The target was the VHS1044 protein, or possibly a single domain of it. The site in question was almost entirely helical, with hydrophobic side chains lying among polar and charged ones.

Target sequence: MKHITQLRVDLSMASGILSTAASLIDSKHQAAKDALEASARELNTLHLDLSHYTVAEIGTHTQKALDLIPQWDVLRNIERGQQVFALCKTVTTLLK

The binder was an antibody Fv, made of a heavy (VH) and a light (VL) variable domain.

Starting design: VH: QVQLQESGPGLVKPSETLSLTCTVSGFSISSGFWHWVRQAPGKGLEWLGVIIAGVVSFYNTPFTSRLTISVDTSKNQFSLKLSSVTAADTAVYYCARSFSAYIDHWGQGTLVTVSS VL: EIVLTQSPDFQSVTPKEKVTITCRASQSIDYNLHWYQQKPDQSPKLLIKHAYELESGIPSRFSGSGSGTDFTLTINSLEAEDAATYYCQQFQGLTLTFGQGTKLEIK

Residues are numbered sequentially along each chain, not by an antibody scheme. Every structure and binding outcome here came from computed models of the complex, with nothing measured. Each step mutated the baseline, meaning the best design up to that point.

## Step 1: VH A53G and F99E

The first step paired A53G in CDR-H2 with F99E in CDR-H3, and predicted binding was stronger. VH Ala53 had rested against target Ala86, and VH Phe99 against target Thr93. Their replacements made only glancing contact, Gly53 with target Ala86 and Thr90, and Glu99 with target Leu94.

Lighter contact did not readily explain a gain, and this step alone could not separate the two mutations. Both went into the baseline.

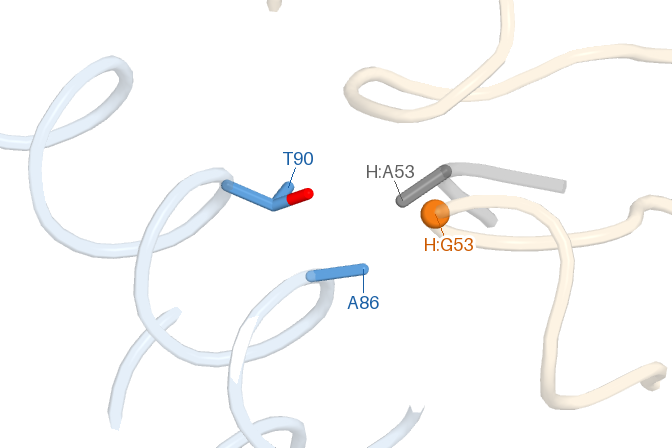
VH A53G beside target Ala86 and Thr90, with the old side chain in gray, the new one in orange and target residues in blue. In every panel, a dashed line is a polar contact in that particular model; a bond that most other predictions lack is treated as absent in the text.

## Step 2: VH S100Y

With S100Y in CDR-H3, predicted binding was essentially unchanged. VH Ser100 had formed a hydrogen bond to target Asp10. Tyrosine gave that up and lay against target Thr90 and Leu94, while VH Val55 picked up target Gln82 and VH Phe58 reached target Leu87. The added packing may have roughly paid for the lost bond. Serine stayed.

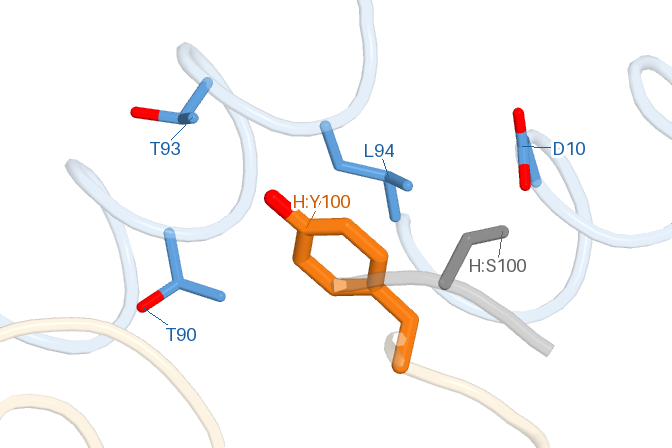
VH S100Y with target Asp10, Thr90, Thr93 and Leu94.

## Step 3: VH S31D

The CDR-H1 mutation S31D was predicted to boost binding. VH Ser31 had no consistent partner on the target, whereas aspartate formed a salt bridge with target Lys89. In the other domain, VL Tyr52 gained packing against target Thr5, and VL Glu53 a hydrogen bond to it.

The likeliest reason for the gain was that an idle position now offered a negative charge to a nearby positive one. Asp31 was carried forward.

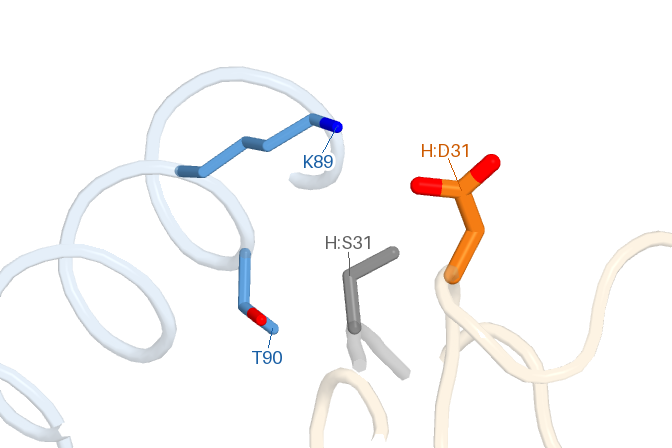
VH S31D with target Lys89 and Thr90.

## Step 4: VH G53A

G53A restored the original alanine in CDR-H2, and the design ranked far lower. VH Gly53 had no steady contact in the baseline. Alanine pressed against target Ala86 and Leu87, and the antibody shifted on the target. VH Ile52 lost target Thr90, VH Val55 traded target Ala86 for Leu87, VH Val56 traded target Gln83 for Thr20, and VH Phe33 gained target Leu94.

This reversal isolated one mutation from step 1 and showed that glycine mattered, at least in this baseline. Even a methyl group may have kept the loop from settling against the helix, or the loop may have needed glycine's backbone freedom. Gly53 was retained.

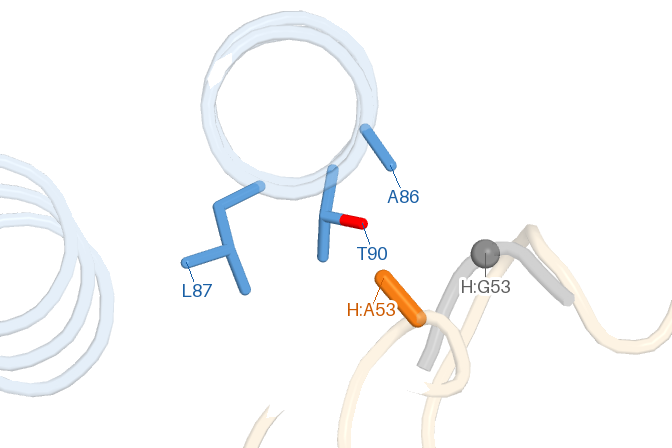
VH G53A with target Ala86, Leu87 and Thr90.

## Step 5: VH V55N

Further along CDR-H2, V55N came out about level in the prediction. VH Val55 had touched target Gln83 and Ala86, and asparagine kept only Ala86. Since a polar residue with less contact did about as well, valine's packing probably contributed little. The baseline kept valine.

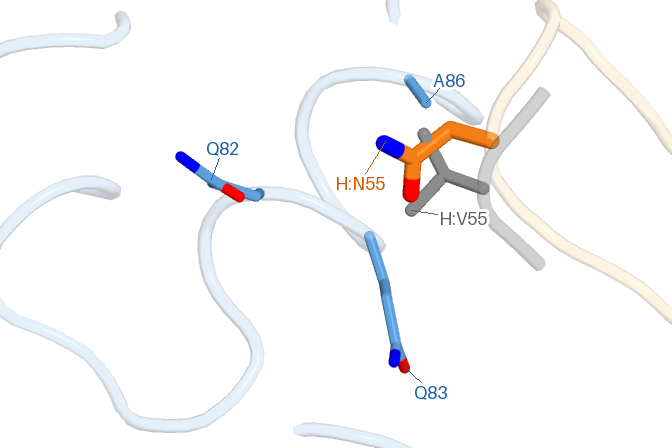
VH V55N with target Gln82, Gln83 and Ala86.

## Step 6: VL G93N

Predicted binding improved with G93N in CDR-L3. Neither glycine nor asparagine made steady contact with the target, and the new interaction appeared in another loop, a hydrogen bond from VL Glu53 to target His3. Replacing a flexible glycine might have steadied CDR-L3, but the local contacts left the result unexplained. Asn93 joined the baseline.

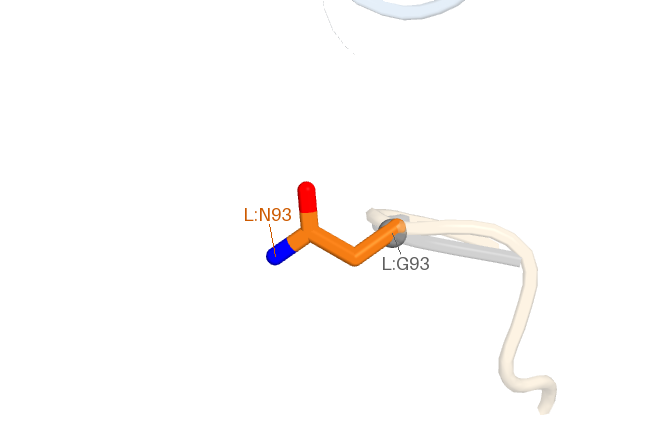
VL G93N, with no target residue near enough to be drawn.

## Step 7: VL Y52I

Y52I in CDR-L2 came out ahead in the prediction. By this point VL Tyr52 no longer held a steady contact, whereas isoleucine packed against target Thr5. VL Asp30 also gained packing against target Arg8, although VH Phe33 lost target Ile17 and the hydrogen bond from VL Glu53 to target His3 disappeared.

A compact, branched hydrophobic side chain may have fitted against threonine's methyl group better than the long aromatic one did. Ile52 was adopted.

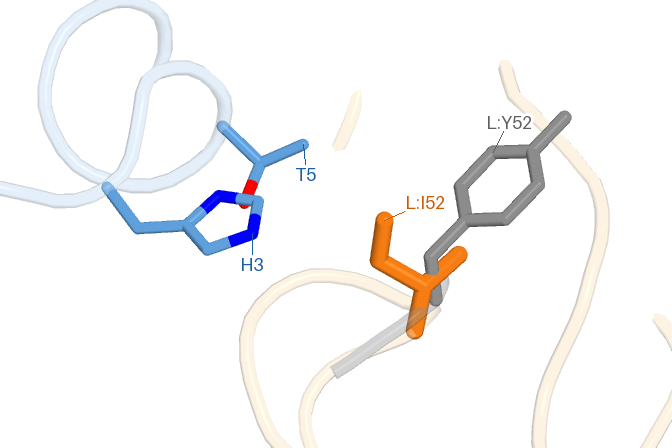
VL Y52I with target His3 and Thr5.

## Step 8: VH S100E

Back in CDR-H3, S100E made predicted binding much weaker. VH Ser100 had been hydrogen-bonded to target Asp10, but with glutamate the antibody could not be placed reliably, so no new contacts could be trusted.

Repulsion between two neighboring carboxylates was a plausible cause. Bulk or loss of the hydrogen bond alone seemed less likely, because tyrosine had brought both without a penalty. The mutation was dropped.

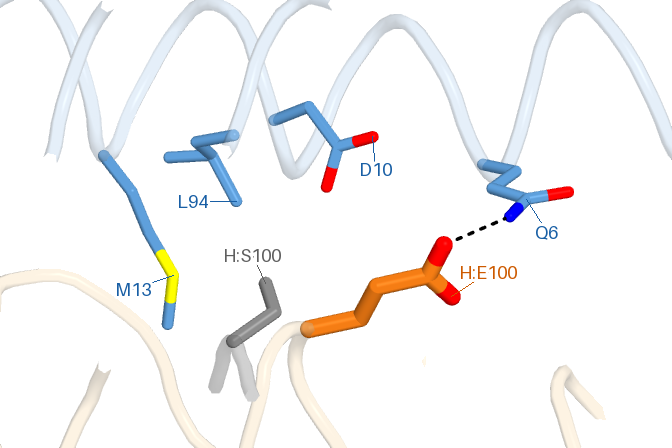
VH S100E with target Gln6, Asp10, Met13 and Leu94.

## Step 9: VL Y31Q

The design carrying Y31Q in CDR-L1 ranked lower. VL Tyr31 had lain against both Thr5 and Arg8 of the target. Glutamine still touched Thr5 and formed a hydrogen bond to Arg8, but its neighbor VL Asp30 lost both its packing and its salt bridge with that arginine.

The aromatic ring may have held the arginine where the aspartate could reach it, making the new hydrogen bond a poor exchange. Tyr31 remained.

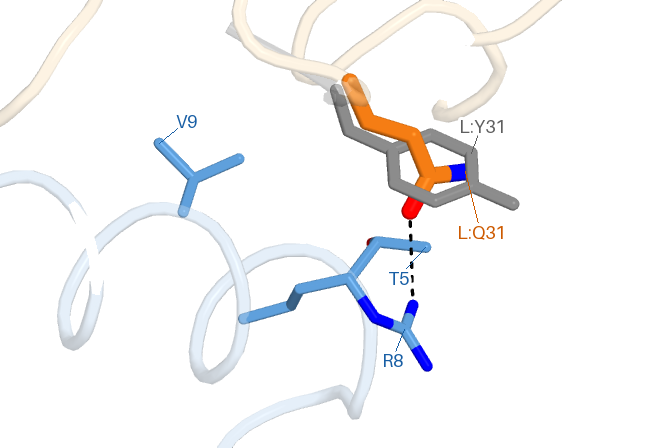
VL Y31Q with target Thr5, Arg8 and Val9.

## Step 10: VH V55E

V55E put a negative charge into CDR-H2 and left predicted binding about the same. In this baseline VH Val55 touched target Gln82, Gln83 and Ala86. Glutamate kept Gln82 and Ala86, and VH Phe33 regained target Ile17. Together with the asparagine result, this suggested a tolerant position, perhaps because the nearby target glutamines accommodate polar neighbors. The baseline did not change.

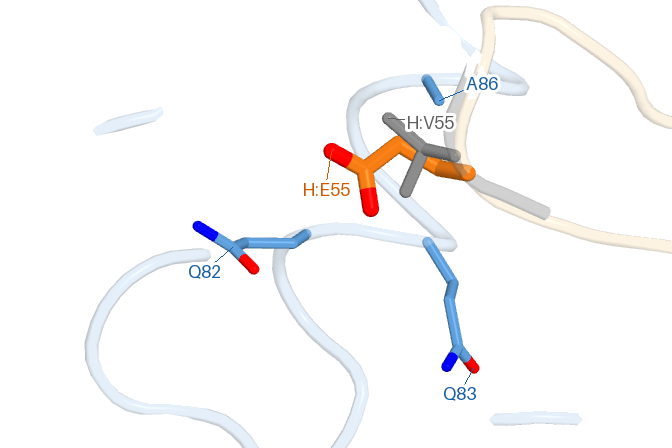
VH V55E with target Gln82, Gln83 and Ala86.

## Step 11: VL H50A and E53G

Two CDR-L2 mutations, H50A and E53G, were together predicted to diminish binding. VL His50 had covered target Thr5, Gln6 and Val9. Alanine kept the first two and added a backbone hydrogen bond to Thr5, but lost Val9. VL Glu53 had touched target His3 and hydrogen-bonded to Thr5, and glycine did neither.

Elsewhere, VH Phe33 gained target Ile17 as VL Leu94 lost it, VH Ala101 met target Met13, and VH Tyr102 formed a hydrogen bond to target Gln6. These additions apparently failed to make up for the trimmed side chains, though the loss could not be assigned to either mutation alone. Neither was kept.

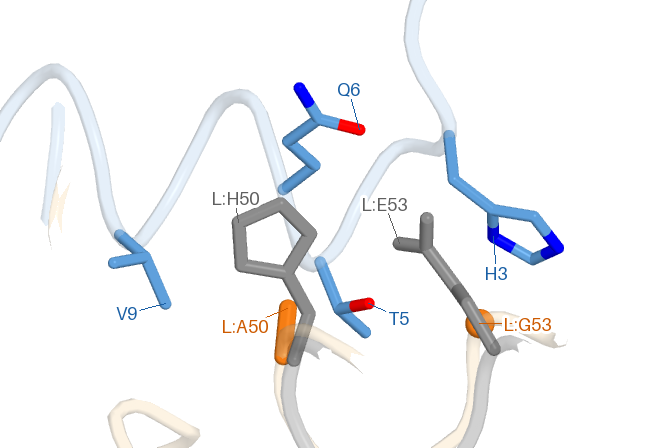
VL H50A and E53G with target His3, Thr5, Gln6 and Val9.

## Step 12: VH S100H

S100H in CDR-H3 ranked alongside the baseline. Like serine, histidine hydrogen-bonded to target Asp10, and it also reached target Leu94. Meanwhile VH Val55 lost target Gln83 and Ala86, and VL Asp30 lost its packing against target Arg8. Gains and losses may have cancelled, and serine again stayed.

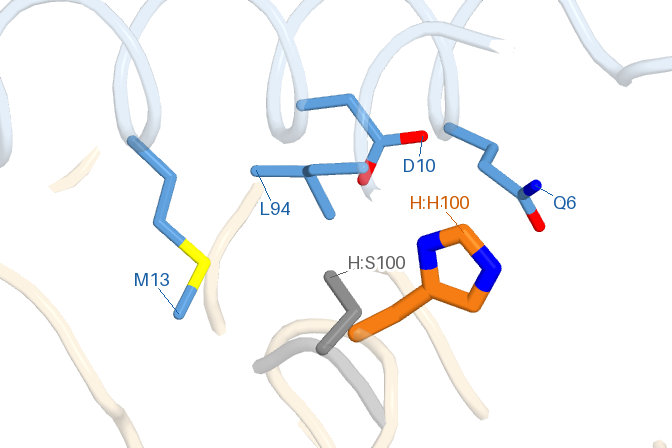
VH S100H with target Gln6, Asp10, Met13 and Leu94.

## Step 13: VH I52E

Predicted binding was reduced by I52E in CDR-H2. VH Ile52 had sat against target Leu87 and Thr90. Glutamate still touched Leu87 and replaced the Thr90 packing with a hydrogen bond. Drawing a charge out of water to sit beside a leucine is costly, and the bond probably did not repay that cost. Isoleucine was retained.

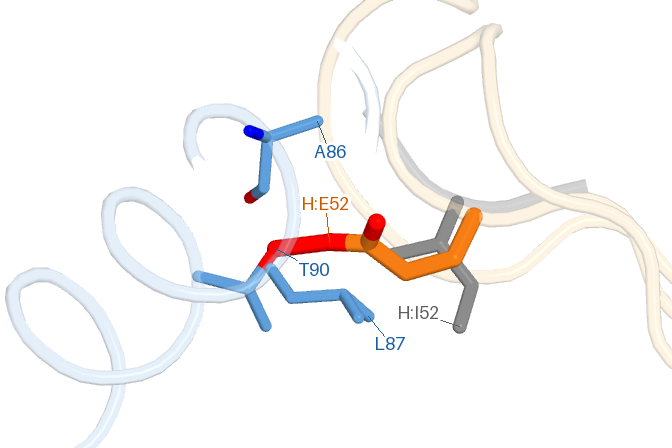
VH I52E with target Ala86, Leu87 and Thr90.

## Step 14: VL Y31K

Y31K in CDR-L1 came out far behind in the prediction. Lysine preserved the contact that VL Tyr31 had made with target Thr5 but lost the one with Arg8, while VH Phe33 regained target Ile17.

Like glutamine, lysine lacked a ring to lay against the arginine. It also brought a like charge close to it, which could explain the larger penalty. Tyrosine stayed in place.

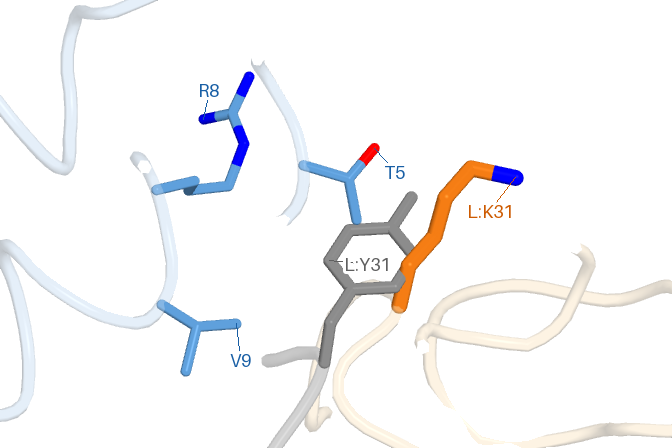
VL Y31K with target Thr5, Arg8 and Val9.

## Step 15: VH F33M

F33M in CDR-H1 made no clear difference to predicted binding. VH Phe33 had spanned target Met13 and Thr90. Methionine held only Met13, and VH Val55 lost target Gln83 and Ala86. A flexible hydrophobic side chain appeared able to stand in for the ring, but it offered no advantage and was not adopted.

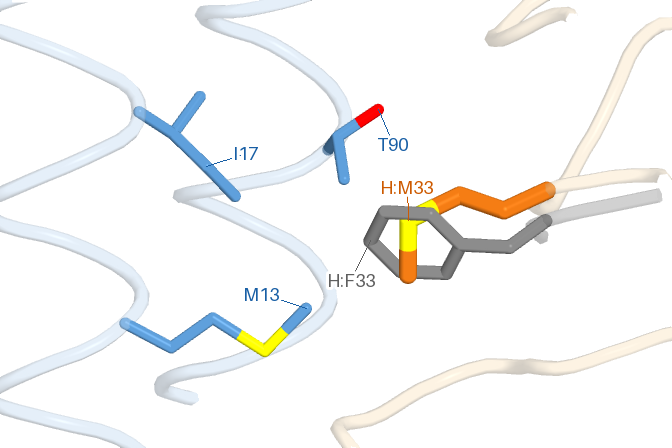
VH F33M with target Met13, Ile17 and Thr90.

## The resulting design

The best design overall was the baseline set in step 7, carrying VH S31D, A53G and F99E with VL Y52I and G93N. It ranked far higher than the starting antibody, and its interface was predicted with confidence.

Final design: VH: QVQLQESGPGLVKPSETLSLTCTVSGFSISDGFWHWVRQAPGKGLEWLGVIIGGVVSFYNTPFTSRLTISVDTSKNQFSLKLSSVTAADTAVYYCARSESAYIDHWGQGTLVTVSS VL: EIVLTQSPDFQSVTPKEKVTITCRASQSIDYNLHWYQQKPDQSPKLLIKHAIELESGIPSRFSGSGSGTDFTLTINSLEAEDAATYYCQQFQNLTLTFGQGTKLEIK

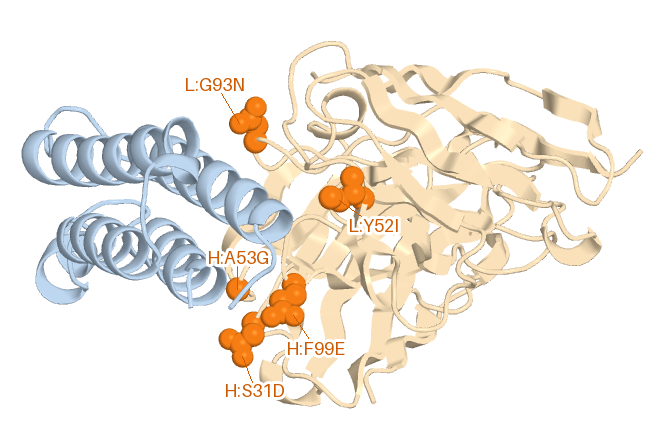
The whole final complex, with the target in pale blue, the binder in pale orange and the side chains that differ from the start as orange spheres.

## What this target wanted

On the VH side, the predictions favored aspartate at 31 facing target Lys89, glycine at 53 beside target Ala86, and a hydrophobic residue at 52 against target Leu87 and Thr90. VH 33 accepted phenylalanine or methionine against target Met13. VH 55 tolerated valine, asparagine or glutamate, and VH 100 tolerated serine, tyrosine or histidine.

On the VL side, they favored tyrosine at 31 against target Arg8, next to the salt bridge from VL Asp30, and isoleucine at 52 against target Thr5, flanked by VL His50 and Glu53. VL Asn93 helped without a steady contact, while VH Glu99 was never tested alone. VH Val56 and Phe58 and VL Asn32, Phe91 and Leu94 completed the modelled interface but were never varied.

The predictions most strongly disfavored glutamate at VH 100 near target Asp10, lysine at VL 31 near target Arg8, and even a methyl group at VH 53. They also argued against trimming VL 50 and 53 together, and against trading the packing at VH 52 or VL 31 for a hydrogen bond.